Client: The target is a phage terminase small subunit of the P27 family.

Target sequence: MEFKKVKRDLIKKMKSVGTYDKSFDEIINLTANILIDLETAKQNFESSGSKMVVMHTNKNGSKNLVKNPFYLSIEKLRDDSILYLRELGLTPTGLKKIKNTIDLEPQEPSKLDSILAGLG

Starting nanobody, numbered sequentially: EVQLQASGGGLVQAGGSLRLSCAASGSVFALYEMAWYRQSPGKERELVAKSWVVLTRYADSVKGRFTISNDAAKNTVDLQMNSLKPEDTAVYYCNARDKRRSPGDSESAHVWGQGTQVTVSS

Structure prediction before any mutation:
């Protein structure tokens, strides 16, 4: 419901670890949207019966297994979410990268902006 | 390797409140989904609440009474338990699940803390 709530909560977490800056706003918006999409994909998966397959054996797809398309969406959105969360400094490596940049160039927004521009 | 330590349990009267805290060794941020489970004698362990980044889910029996929160800077996940009832009496366990691993990697993806007893007297 939520874009506004998810965005607010993301900003709150970034502030708690010290990575928030207004130049992140576009990436924060994208991250909020992909987290909402992930929740929607989970709801669709649950409504379709929560079957990871038409799967008769194991999770690696061997033996002609077909994974549920909603489950495949969950896997991709989760992986993408982790990438975006790293760019916000909300993983260990993302946090370290942003903190090292801030420490090297205090009060110089251009270095941080360069890091953000590399997010592509 | 991630290790979890739960604290904050105790004895409380019905209608009271407790706050459980789980501290994680290492950085768990968005890499782990953190959860609280509980187990009463003779019953199966059940999910109480889970949290991943800003996303949360609750068991129906605790919605509106319990609040899960995580603190990325401290690597803690807390469970605020309000309006406690005798049926909330259980051992509560903190859990972390590596979000980078498939859900089908069930047991090796989960890390469990030692339990903390919560007892709610009527």
């Amino acid at each position: 419901m939520e874009f506004k709530k998810v965005k607010r909560d993301l900003i709150k977490k970034m502030k708690s670890v010290g990575t928030y800056d207004k130049s992140f706003d576009e990436i924060i918006n994208l991250t909020a949207n992909i987290l909402i999409d992930l929740e929607t994909a989970k709801q669709n998966f649950e409504s379709s019966g929560s079957k990871m397959v038409v799967m008769h054996t194991n999770k690696n797809g061997s033996k002609n297994l077909v994974k549920n398309p909603f489950y495949l969406s969950i896997e991709k959105l989760r992986d993408d979410s982790i990438l975006y969360l790293r760019e916000l400094g909300l993983t260990p490596t993302g946090l370290k990268k942003i903190k090292n940049t801030i420490d090297l160039e205090p009060q110089e927004p251009s270095k941080l902006d360069s890091i953000l521009a590399g997010l592509g | 390797e991630v290790q979890l330590q739960a604290s904050g349990g105790g004895l409380v009267q019905a209608g009271g409140s407790l706050r459980l805290s789980c501290a994680a060794s290492g950085s768990v941020f968005a890499l782990y989904e953190m959860a609280w489970y509980r187990q009463s004698p003779g019953k199966e362990r059940e999910l109480v609440a889970k949290s991943w980044v800003v996303l949360t889910r609750y068991a129906d029996s605790v919605k509106g009474r319990f609040t899960i929160s995580n603190d990325a800077a401290k690597n803690t996940v807390d469970l605020q338990m309000n309006s406690l009832k005798p049926e909330d009496t259980a051992v509560y366990y903190c859990n972390a699940r590596d979000k980078r691993r498939s859900p089908g990697d069930s047991e090796s993806a989960h890390v469990w803390g030692q339990g903390t007893q919560v007892t709610v007297s009527s």

Consultant: The structures and binding effects are all computed estimates, and only experiments could confirm them.

Client: Rank leucine in place of the binder's Phe29 against the starting design: which is predicted to bind more strongly?

Consultant: The candidate is predicted to be stronger and becomes the parent, the design that further swaps build on. In CDR1, leucine keeps the ring's contacts with target Leu90, Thr91, Pro92 and Leu95 but gives up Val17, while binder Ser27 leaves target Pro92. The smaller hydrophobic side chain may fit this patch more comfortably.

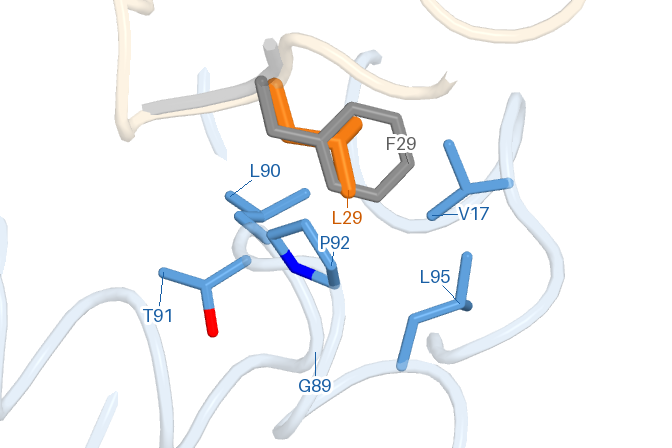
Leucine in place of Phe29 near target Val17, Leu90, Pro92 and Leu95, with the old side chain gray, the new orange and target residues blue. Here and below, any dashes link polar atoms that lie close in one sampled model; the text counts only contacts that most of the models share.

Client: What would you expect from tryptophan in place of Val53 and alanine in place of Leu55?

Consultant: Expect much weaker binding, so the parent stays. In its CDR2, Val53 rests on target Leu85, and Leu55 on target Met1, Leu35 and Glu39. The candidate cannot be placed reliably, so crowding by tryptophan and lost packing at alanine are only guesses.

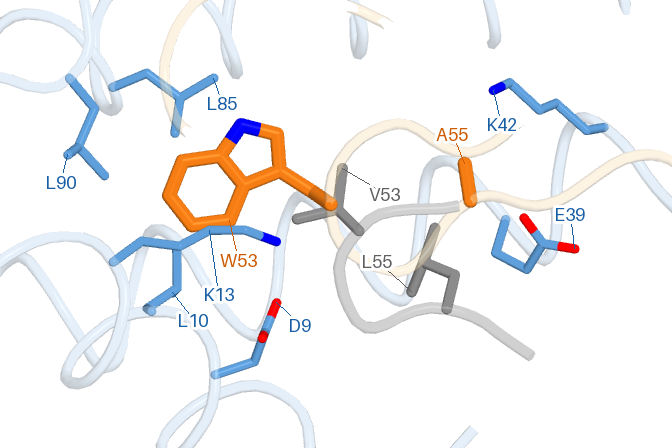
Tryptophan and alanine in place of Val53 and Leu55, with target Lys13, Glu39 and Leu85.

Client: Could asparagine in place of both Leu29 and Arg57 cost the binder some grip?

Consultant: Yes, the predicted grip loosens, and neither swap is kept. Asn29 trades hydrophobic packing for a hydrogen bond to target Thr93, while neutral Asn57 in CDR2 loses the salt bridges to target Glu39 and Glu46. The binder shifts, and its Ala30 loses a backbone hydrogen bond to target Leu90. Either swap could be responsible.

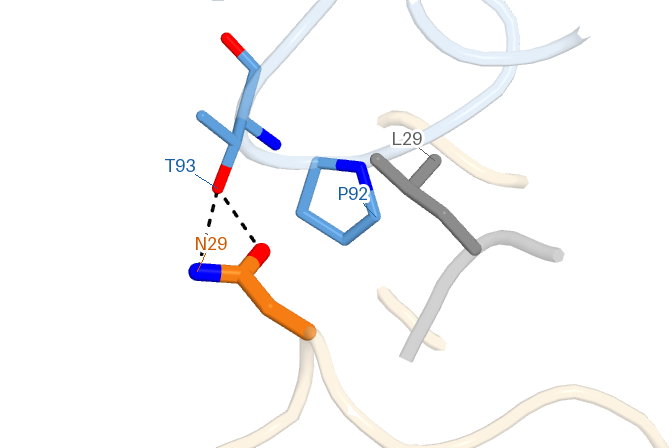
Asparagine in place of Leu29 near target Pro92 and Thr93, with the old binder laid onto the new pose.

Client: Would you expect valine in place of Lys99 and proline in place of Gly104 to destabilise the complex?

Consultant: No, it is predicted to be stabilised, and this CDR3 pair makes the new parent. Val99 keeps the backbone hydrogen bond to target Arg78 while removing a positive charge near target Lys42. Pro104 settles against target Met52, which glycine only grazed. Less repulsion and better packing may both help, although binder Trp52 loses target Ile82.

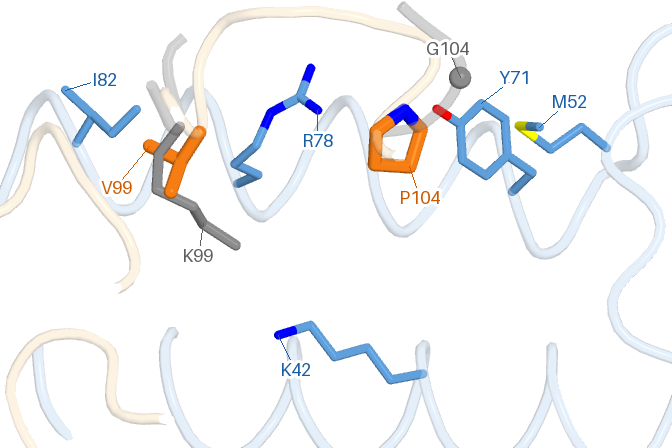
Valine and proline in place of Lys99 and Gly104, with target Lys42, Met52 and Arg78.

Client: Which is expected to bind more strongly, the parent or a candidate with valine in place of Ala30, phenylalanine of Val54, tyrosine of Leu55 and isoleucine of Pro104?

Consultant: The parent, by a wide predicted margin. Its Ala30 sits against target Leu85, Val54 against target Asp9, Leu10 and Lys13, and Leu55 and Pro104 against target Met1 and Met52 respectively. Every replacement is larger, suggesting crowding, but there is no dependable model of the complex to check.

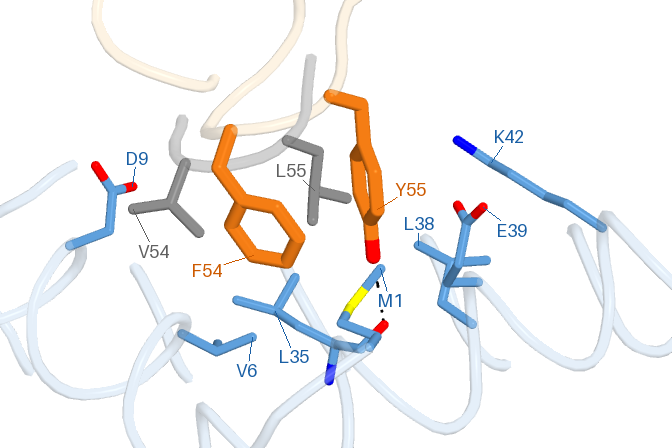
Phenylalanine and tyrosine in place of Val54 and Leu55, with target Met1, Asp9 and Leu35.

Client: What should I expect from glutamate in place of Asp105 and glycine in place of Ser108?

Consultant: Expect roughly unchanged binding, so the parent stands. Neither CDR3 position holds the target steadily, before or after. Binder Val99 picks up target Ile82, with no evident benefit.

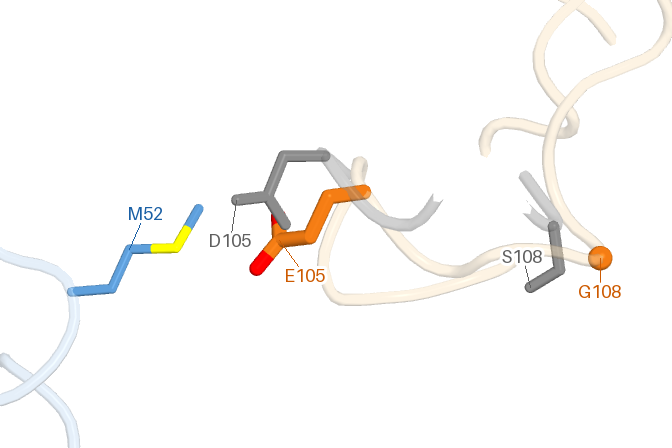
Glutamate and glycine in place of Asp105 and Ser108, with target Met52.

Client: Could lysine in place of Arg101, with glycine in place of Ser108, cost some grip?

Consultant: No, the modelled grip stays as before, and so does the parent. Arg101 only brushes target Arg78, so little is lost when lysine keeps the charge but not the contact. Position 108 still has no lasting partner.

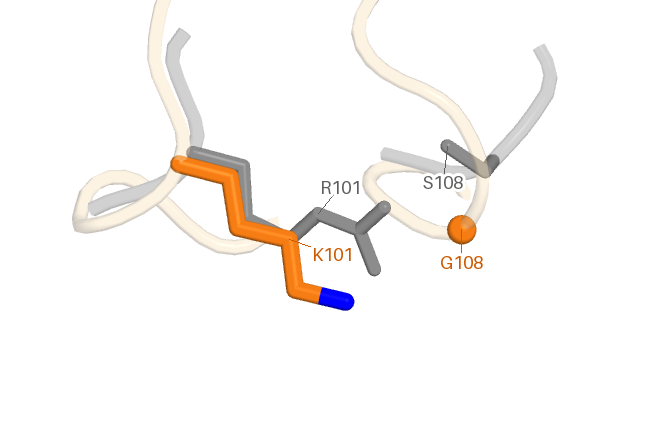
Lysine and glycine in place of Arg101 and Ser108, with no target residue near enough to draw.

Client: Would isoleucine in place of both Ala30 and Arg100 destabilise the complex?

Consultant: Yes, severely in the prediction, so both are dropped. Ile100 gains packing against target Ile82, but Ile30 loses alanine's contact with target Leu85 and its backbone hydrogen bond to Leu90. Neighbouring binder Leu29 also comes off target Thr91, Pro92 and Leu95. A bulky, branched residue at 30 may push CDR1 out of position.

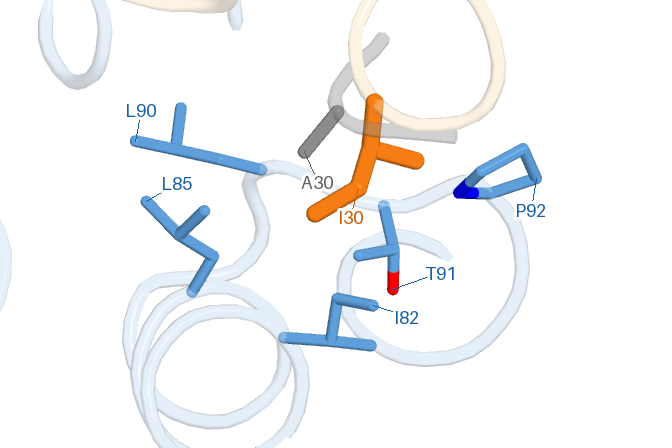
Isoleucine in place of Ala30, with target Leu85, Leu90 and Thr91.

Client: Rank this against the parent: tyrosine in place of Ala30, tryptophan of Leu31, glutamate of Trp52 and methionine of Pro104.

Consultant: The parent is predicted to bind far more strongly and stays. Its Trp52 covers target Leu35, Leu38, Ser81 and Leu85, whereas Glu52 forms salt bridges with target Lys42 and Arg78. The binder shifts: Tyr30 takes over target Thr91 and Pro92 from Leu29, Trp31 moves to target Ile82, and Met104 keeps target Met52. New charge pairs apparently cannot offset the disturbed packing, though no swap is isolated.

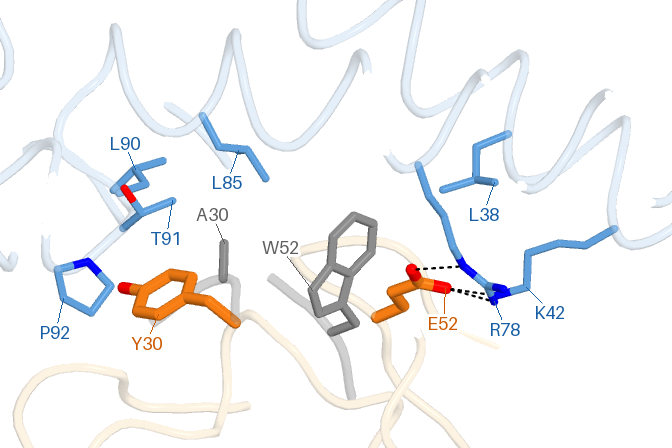
Glutamate and tyrosine in place of Trp52 and Ala30, with target Lys42, Arg78, Leu85 and Pro92.

Client: What would you expect with isoleucine in place of Val28, glycine of Ala30, lysine of Arg101 and aspartate of Ser102?

Consultant: Expect stronger binding, probably, and all four pass into the parent. Asp102 keeps serine's hydrogen bond to target Tyr71, leans against that residue and adds a salt bridge to target Arg78, despite the target's nearby Glu75. That is a plausible but unproven source of the gain. Ile28 and Lys101 make no firm contact, and Gly30 gives up alanine's packing and backbone hydrogen bond. Elsewhere, binder Leu55 gains target Leu35 and binder Leu29 loses target Pro92.

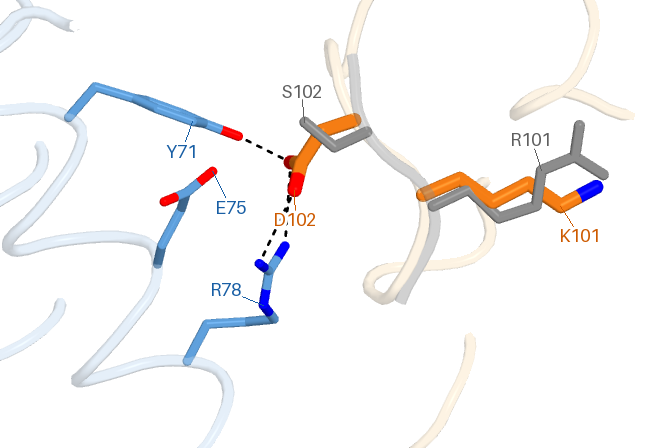
Aspartate and lysine in place of Ser102 and Arg101, with target Tyr71, Glu75 and Arg78.

Client: Could alanine in place of Val99 weaken the binder's hold?

Consultant: Yes, the computed grip loosens, so valine stays. The backbone hydrogen bond to target Arg78 survives, but alanine seems too short to reach target Ile82, which valine contacts in this parent. Binder Trp52 picks up that residue without making good the loss.

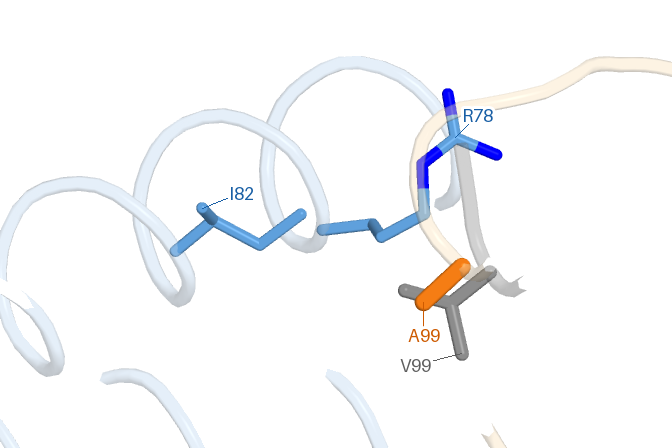
Alanine in place of Val99, with target Arg78 and Ile82.

Client: Would you expect glutamine in place of both Arg57 and Pro103, lysine of Asp102 and valine of Pro104 to destabilise the complex?

Consultant: Yes, destabilisation is predicted, and the parent remains. Gln57 loses the salt bridge to target Glu46, while Lys102 loses the one to target Arg78 and the hydrogen bond to target Tyr71. Val104 only skims target Met52 and Tyr71, and Gln103 finds no steady partner. Binder Trp52 trades target Leu35 for Arg78 and Ile82. The lost charge pairs probably contribute.

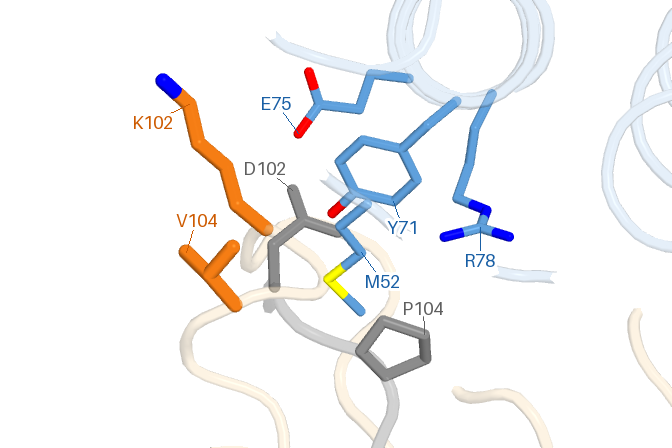
Lysine and valine in place of Asp102 and Pro104, with target Met52, Tyr71, Glu75 and Arg78.

Client: How does tyrosine in place of Val99 rank against the parent?

Consultant: The parent is predicted to bind more strongly and is retained. Tyrosine lies against target Arg78 but loses both the backbone hydrogen bond to it and the contact with target Ile82. Since alanine also falls short, this site seems to suit a hydrophobic side chain of intermediate size.

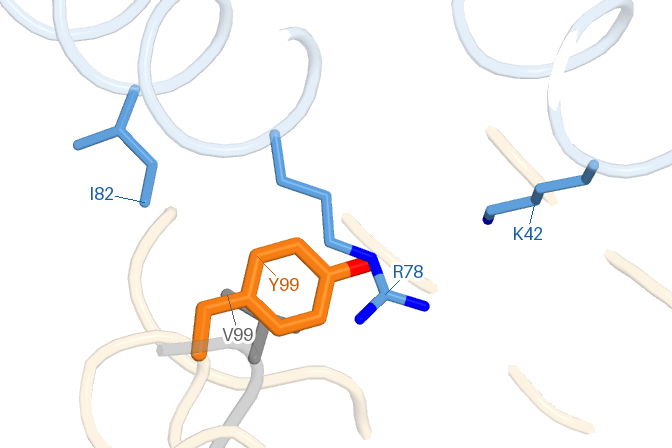
Tyrosine in place of Val99, with target Lys42, Arg78 and Ile82.

Client: What would follow from isoleucine in place of Leu29, glutamate of Gly30, asparagine of Val54 and tryptophan of Leu55?

Consultant: Expect far weaker binding, so none is kept. In the parent, Leu29 and Gly30 lie by target Leu90, Val54 meets target Asp9 and Leu10, and Leu55 meets target Met1, Leu35 and Glu39. Added charge, polarity and bulk could spoil these largely hydrophobic contacts, but no trustworthy bound arrangement emerges to show how.

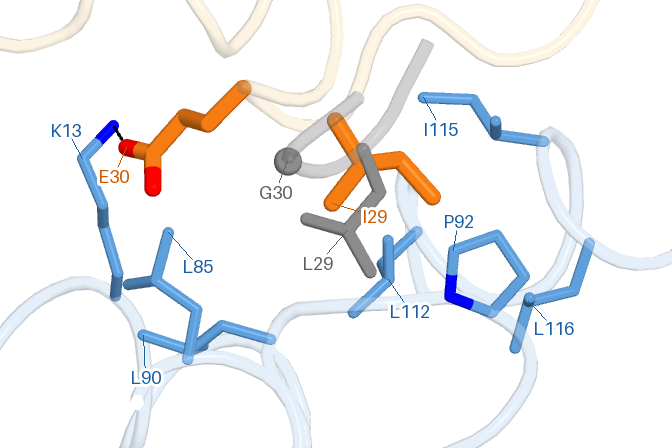
Isoleucine and glutamate in place of Leu29 and Gly30, with target Lys13, Leu85, Leu90 and Pro92.

Client: Could lysine in place of both Leu31 and Asp102, methionine of Arg100 and isoleucine of Pro104 cost some grip?

Consultant: Yes, the predicted grip loosens sharply, and the parent stays. Lys102 finds a salt bridge with target Asp79 but puts positive charge beside target Arg78, aspartate's former partner. Lys31 still meets target Pro92, Met100 rests on target Ile82, and Ile104 keeps target Tyr71 but loses Met52. Binder Trp52 also leaves target Leu35. The charge reversal is a reasonable suspect among several.

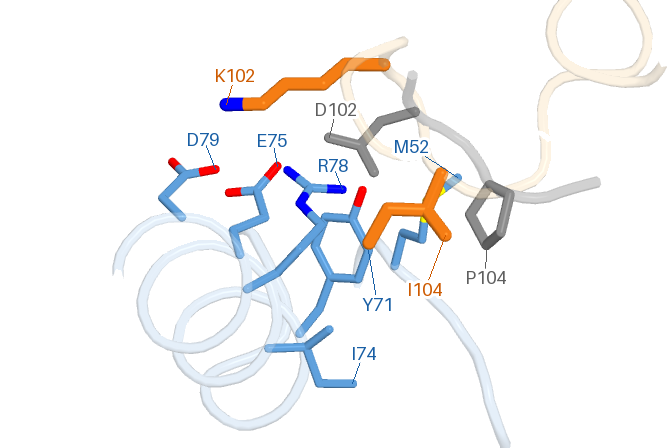
Lysine and isoleucine in place of Asp102 and Pro104, with target Met52, Tyr71, Arg78 and Asp79.

Client: Would lysine in place of Arg57 destabilise the complex?

Consultant: No, predicted stability stays about the same, and the parent keeps arginine. Both form the salt bridge to target Glu46, suggesting that positive charge matters more here than the group carrying it.

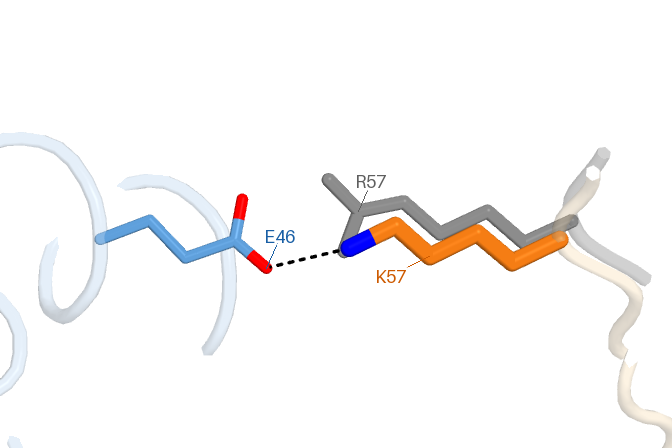
Lysine in place of Arg57, with target Glu46.

Client: Rank isoleucine in place of Pro103 against the parent.

Consultant: The parent is computed to bind more strongly, so proline stays. Isoleucine makes fuller contact with target Met52, but binder Pro104 comes off target Tyr71, and binder Asp102's hydrogen bond to that tyrosine switches to a backbone one. Proline's rigid ring may help by holding its neighbours in position.

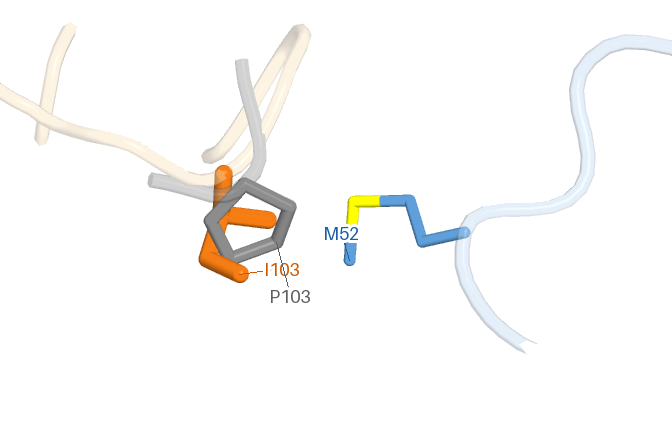
Isoleucine in place of Pro103, with target Met52.

Client: Which design comes out best overall?

Consultant: The current parent, with Ile28, Leu29, Gly30, Val99, Lys101, Asp102 and Pro104. It is predicted to bind far better than the start, with a confidently modelled interface.

Its sequence: EVQLQASGGGLVQAGGSLRLSCAASGSILGLYEMAWYRQSPGKERELVAKSWVVLTRYADSVKGRFTISNDAAKNTVDLQMNSLKPEDTAVYYCNARDVRKDPPDSESAHVWGQGTQVTVSS

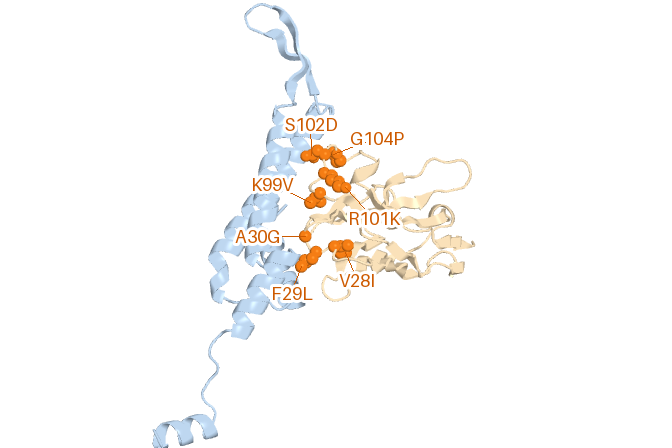
The whole final complex, target pale blue and binder pale orange, with side chains that differ from the start as orange spheres.

Client: What does this target want from a binder?

Consultant: The predictions favor hydrophobic packing supported by matched charges. In CDR1, Leu29 and Leu31 cover the target's Leu90 to Leu95 stretch, with glycine or alanine between them. In CDR2, Trp52 lies on target Leu35, Leu38 and Leu85, alongside the binder's aliphatic Val53, Val54 and Leu55, while arginine or lysine at 57 pairs with target Glu46. CDR3 does best with valine at 99 by target Ile82, aspartate at 102 facing target Tyr71 and Arg78, and prolines at 103 and 104 by target Met52.

Single swaps argue against phenylalanine at binder position 29, alanine or tyrosine at 99 and isoleucine at 103. Less certainly, because these swaps come in groups, the predictions disfavor anything larger than alanine at 30, aromatic bulk at 53 to 55, glutamate at 52, a neutral residue at 57 and lysine at 102.